Designing a minibinder against a hemerythrin HHE cation-binding protein

The target was a hemerythrin HHE cation-binding protein from Pseudomonadota.

Target sequence: MKRSPVLLTLSREHHRALVLALRIARCHDGAGQAALRHSVPRIFRDELVPHFQEEEQGVLPQLVMAGESALVQRTLEEHRQMRDLVARLESGDLSSLKPFAILLKAHIQFEERELFATAQAVLPSHYLDQHD

Starting binder sequence: EEEEEEEEEEDEEEFREMIEIFRERIGNMAEMARELAEEGDEENLEAALEFLIELLEDMLEVIREHRRRRRR

All structures and outcomes described here were computed, and none was measured in an experiment.

1. Following Glu50Asp, the complex showed impaired predicted binding. The binder's Glu50, on its second helix, had formed a salt bridge with the target's Arg12. Aspartate carried the same charge on a side chain one methylene shorter and only grazed the arginine. A salt bridge appeared elsewhere, between binder Asp41 and target Lys2, but apparently did not make up for the lost reach. The starting design remained the running best.

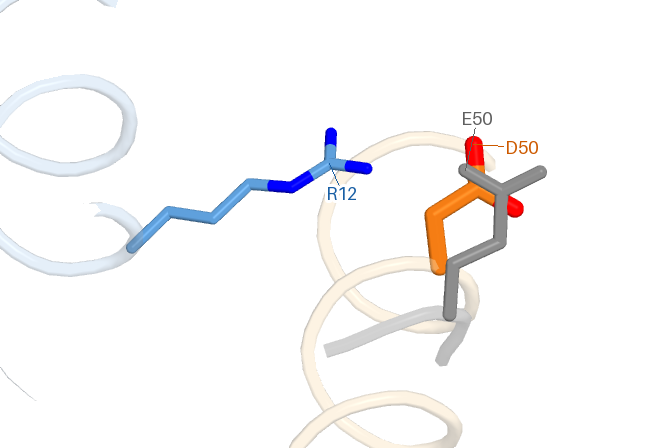
Glu50Asp beside target Arg12, with the old side chain in gray, the new one in orange and the target in blue. Only one of the repeated predictions is pictured each time, with dashes for its possible hydrogen bonds; the discussion ignores those that don't recur across predictions.

2. As long as Met18Ile + Arg69Asp was included, the binder was expected to underperform the running best. Met18, on the binder's first helix, had rested on target Leu18 and Leu22, while the branched isoleucine met Leu22 and Lys105 instead. Asp69 replaced a like-charge pairing with target Arg26 by a salt bridge, but gave up the old arginine's packing and backbone hydrogen bond there. Either loss might have outweighed the better charge match, and neither mutation was kept.

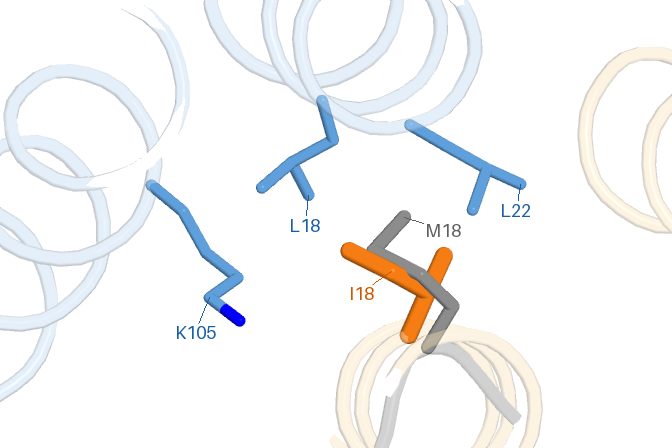
Met18Ile with target Leu18, Leu22 and Lys105.

3. Modeling suggested that, upon Glu35Val + Phe51Tyr, the binder lost affinity for the target. Glu35 had only brushed target Lys2, and valine made no lasting contact. Like the phenylalanine, Tyr51 lay against target Leu8, Ser11, Arg12 and His15, and it added a hydrogen bond to the Ser11 backbone. These contacts did not explain the decline, and the pair was dropped.

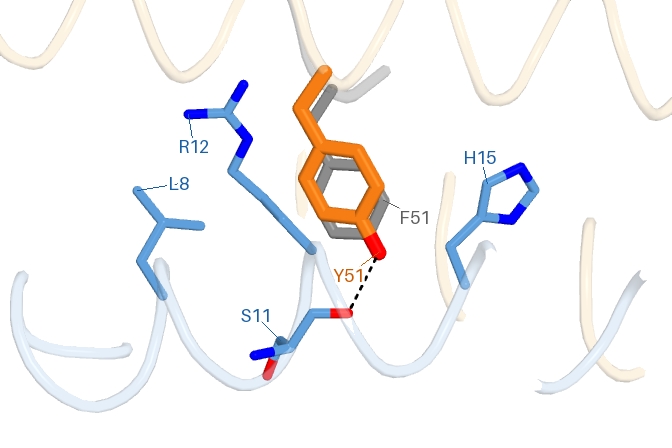
Phe51Tyr among target Leu8, Ser11, Arg12 and His15.

4. Following Asp11Glu + Phe51Ala, predicted binding was severely impaired. The mutant could not be placed on the target with confidence, so its contacts were unknown. Previously, the binder's Asp11 had hydrogen-bonded to target His28, and its Phe51 had covered the patch from target Leu8 to His15. Removing that ring was a plausible cause, although the longer acid at position 11 could also have contributed.

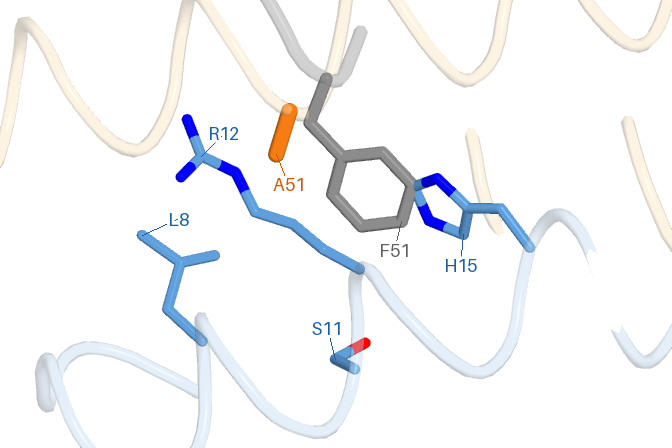
Phe51Ala with target Leu8, Ser11, Arg12 and His15.

5. With His66Gln included, the binder was predicted to outbind the running best. His66, late in the second helix, had made only glancing contact with target Arg26, whereas glutamine formed a hydrogen bond to it. A flexible amide probably presented an acceptor to the arginine more easily than the stiffer imidazole had. This mutant became the running best.

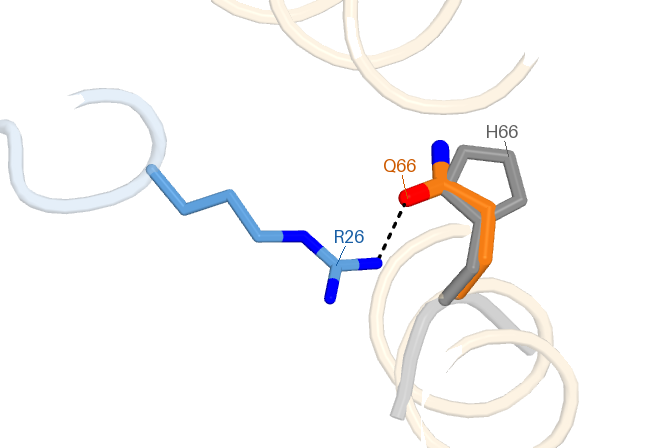
His66Gln beside target Arg26.

6. Modeling suggested that, upon Arg25Met, the binder lost much of its affinity. Arg25, on the binder's first helix, had hydrogen-bonded to the side chain and backbone of target Ser11, packed against Leu18 and Glu112, and formed a salt bridge with Glu112. Methionine preserved only the packing on Glu112. The likely cost was that these polar target groups were left without a partner, and the mutant was set aside.

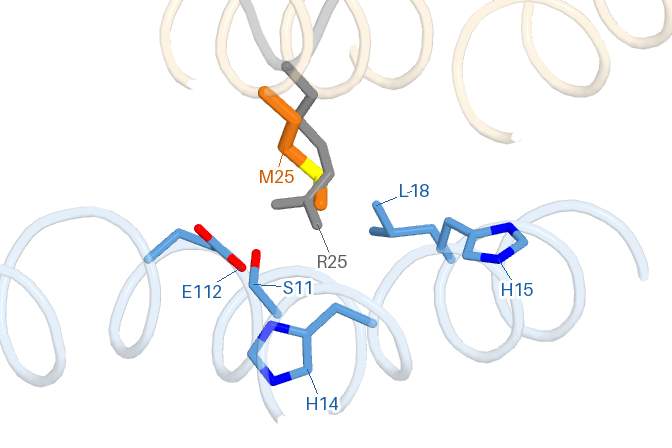
Arg25Met with target Ser11, His14, His15, Leu18 and Glu112.

7. Following Arg25Met + Met29Tyr, the complex showed greatly improved predicted binding. Met25 again merely leaned on target Glu112. One helical turn away, the binder's Met29 had touched only target Leu8, but Tyr29 packed against Met1, Arg3 and Leu8 and hydrogen-bonded to Arg3, Ser11 and Glu112. It thus took over the polar partners that Arg25 had left, while adding an aromatic surface. Comparison with mutant 6 credited the recovery to the tyrosine, though whether it needed methionine at position 25 was not tested. Both mutations joined His66Gln in the running best.

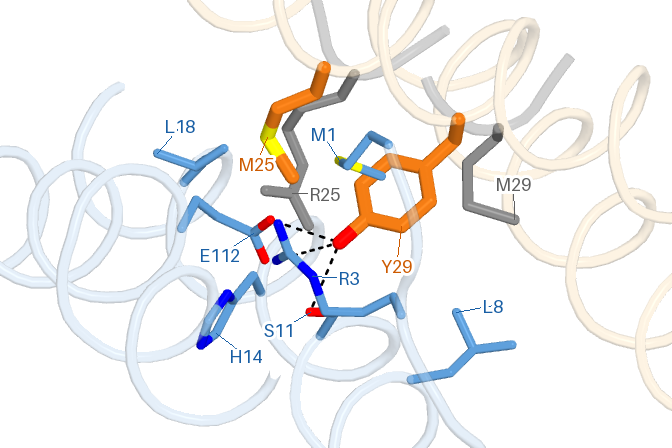
Arg25Met + Met29Tyr with target Met1, Arg3, Leu8, Ser11, His14, Leu18 and Glu112.

8. With Asn44Leu + Phe51Ala included, the binder was expected to fall far short of the running best. Leu44 settled against target Pro5, which the asparagine had hardly reached. Ala51, however, touched only target Arg12, where the phenylalanine had also covered Ser11 and His15. As in mutant 4, the missing ring was the likelier cause, and a new contact at the edge did not appear to replace it.

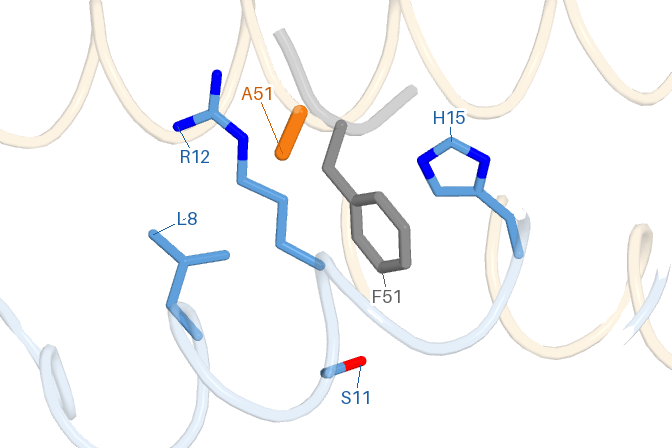
Phe51Ala near target Leu8, Ser11, Arg12 and His15.

9. Modeling suggested that, upon Asp11Ser + Leu55Tyr, affinity fell sharply. The binder's new Ser11 lacked the aspartate's hydrogen bond and packing with target His28. Leu55 had scarcely touched target His15, while Tyr55 packed on it and hydrogen-bonded to the target backbone at Ser11 and His15. The binder's Phe51 lost its own contact with His15, hinting at crowding by the tyrosine, but the effects of the two mutations could not be separated.

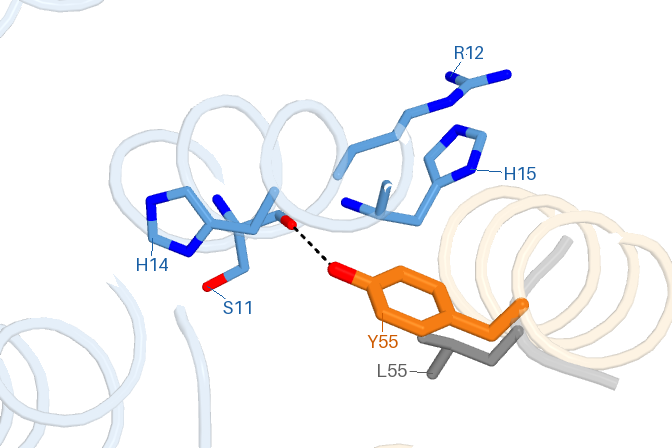
Leu55Tyr with target Ser11, Arg12, His14 and His15.

10. Following Phe51Ala + Val62Leu, the complex showed much weaker predicted binding. Ala51 again held on to target Arg12 alone. Leu62 kept the valine's contact with target Leu22 and extended to Val19. On the other helix, the binder's Tyr29 lost its packing on target Met1 and Arg3 and its hydrogen bond to Glu112, suggesting that the disturbance had spread across the interface.

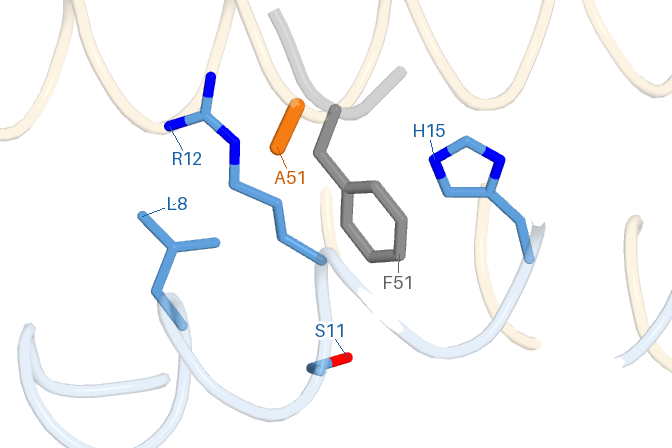
Phe51Ala alongside target Leu8, Ser11, Arg12 and His15.

11. As long as Leu55Val was included, the binder was predicted to trail the running best by a wide margin. Valine actually packed against target His15 more than leucine had, yet the binder's distant Glu7 and Asp11 both lost hold of target His28. Leucine may have served mainly to support the binder's helices, a role for which the shorter, β-branched valine is less suited. That reading also fitted mutant 9, where more target contact at this position had likewise come with a poorer result.

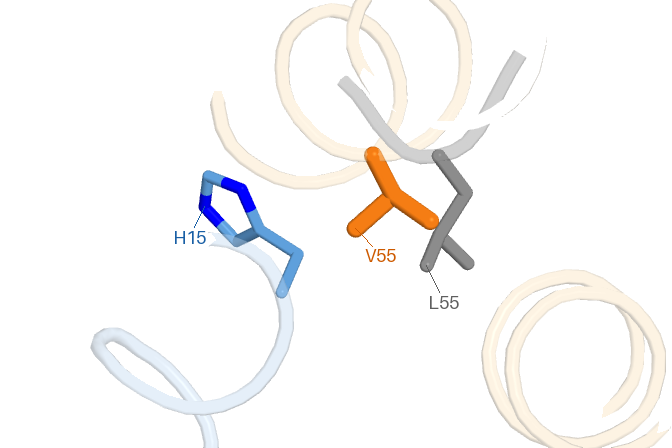
Leu55Val beside target His15.

12. Modeling suggested that, upon Glu7Ser + Asp58Glu, the binder lost affinity. Ser7 still lay against target His28, as the glutamate had. Glu58 retained the hydrogen bond to target His15 and the contact with Val19, but no longer packed on the histidine, and neither did the binder's Phe51. The longer acid may have loosened the fit around His15, though a cost from the serine could not be excluded.

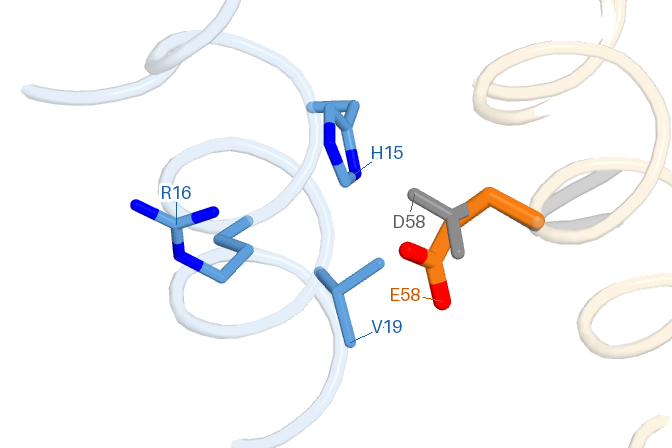
Asp58Glu with target His15, Arg16 and Val19.

13. Following Val62Leu alone, predicted binding was impaired. Leucine rested on target Leu22 just as valine had, while the binder's Phe22 left target Leu18 and its Asn28 and Tyr29 left target Met1. The extra bulk may have shifted the binder slightly. This decline was smaller than that of mutant 10, implying that Phe51Ala had added a penalty of its own there.

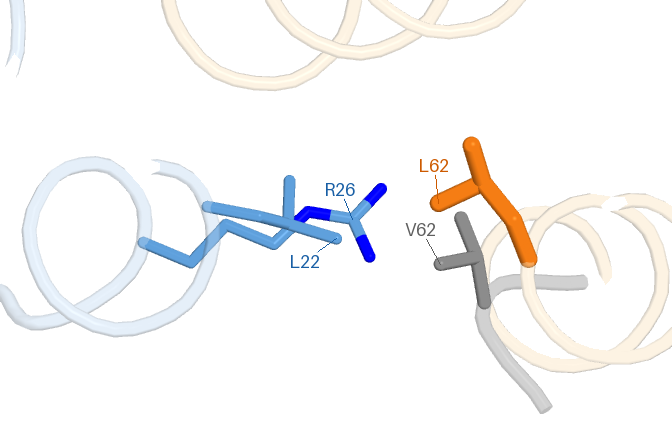
Val62Leu with target Leu22 and Arg26.

14. With Ala48Ser + Glu54Ala included, the binder was expected to underperform the running best. Position 48 only skimmed target Leu8 with either side chain. Ala54 still touched target His15 but could not form the glutamate's salt bridge with Arg12. Together with mutant 1, this suggested that Arg12 favored acidic partners, although the serine's share in the decline was unknown.

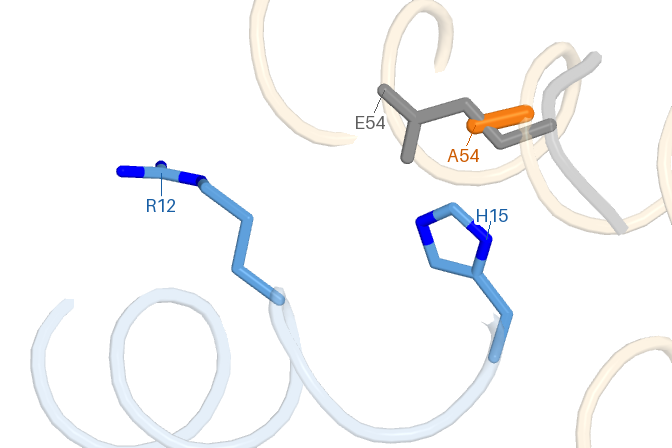
Glu54Ala with target Arg12 and His15.

15. Modeling suggested that, upon Glu14Asp + Glu35Arg, the binder suffered a large loss of affinity. The binder's Glu14 had packed on target Ala25 and formed a salt bridge with Lys105, and the shorter aspartate did neither. Position 35 stayed peripheral, although arginine brought a positive charge near target Lys2. The broken salt bridge was the more evident explanation, but neither mutation was tried alone.

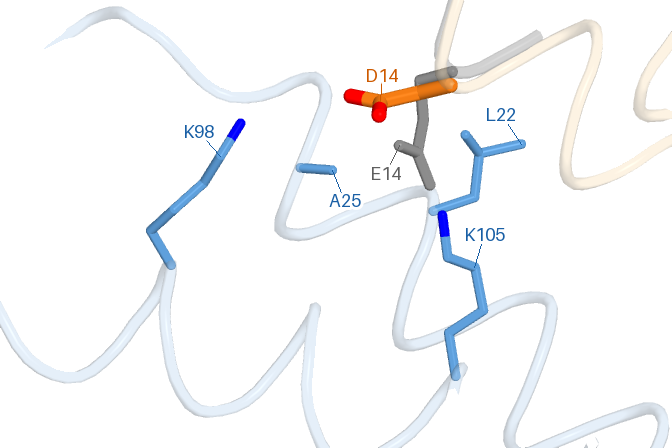
Glu14Asp with target Leu22, Ala25, Lys98 and Lys105.

16. Following Glu43Ser + Glu65Asp, predicted binding was essentially unchanged. Ser43 gave up a marginal contact with target His131, and Asp65 exchanged the glutamate's packing on target Arg26 for a salt bridge. An exposed ion pair competes with water, which could explain why it brought no clear gain. The running best stayed as it was.

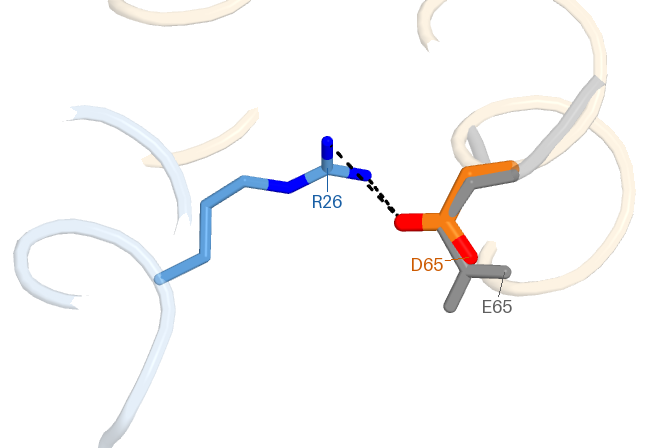
Glu65Asp beside target Arg26.

17. As long as Asp58Asn was included, the binder was predicted to bind far more weakly than the running best. Asparagine, nearly the same size as aspartate, kept the hydrogen bond to target His15 but lost the packing on His15 and Val19. The negative charge probably mattered on this arginine-rich stretch of the target, consistent with the milder decline of mutant 12, which had preserved it.

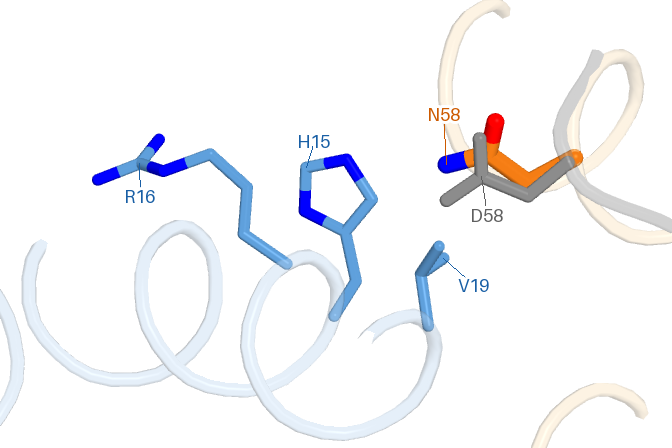
Asp58Asn with target His15, Arg16 and Val19.

The best design overall was mutant 7, which carried Arg25Met + Met29Tyr + His66Gln. Its modeled interface was confident, and it was predicted to bind far better than the starting design.

Final binder sequence: EEEEEEEEEEDEEEFREMIEIFREMIGNYAEMARELAEEGDEENLEAALEFLIELLEDMLEVIREQRRRRRR

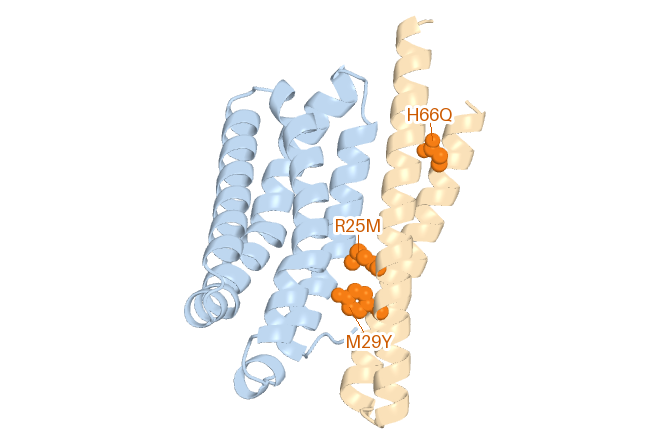
The whole final complex, with the target in pale blue, the binder in pale orange and the side chains that differ from the start as orange spheres.

The predictions favored a binder with aromatic anchors on both helices. Tyr29, alongside Met25, combined packing near the target's N-terminus with hydrogen bonds to target Arg3, Ser11 and Glu112. Phe51 covered target Ser11, Arg12 and His15, and every mutant with alanine there fared far worse. Binder Met18, Ile21, Phe22 and Val62 supplied nonpolar contact around target Leu18 and Leu22, and Leu55 was favored despite hardly touching the target.

Around these, the models preferred acids of the appropriate length: Glu50 and Glu54 for target Arg12, Glu14 for target Lys105, Asp58 for target His15 and, less certainly, Asp11 for target His28. Glutamine was favored over histidine at binder position 66, although its hydrogen bond to target Arg26 was not evident in the final model.

The predictions argued against shortening the salt-bridging glutamates, neutralizing Asp58, enlarging Val62, resizing Leu55, or removing Arg25 without another partner for target Ser11 and Glu112. They also gave little reason to pursue extra contacts at the rim at the expense of these interactions.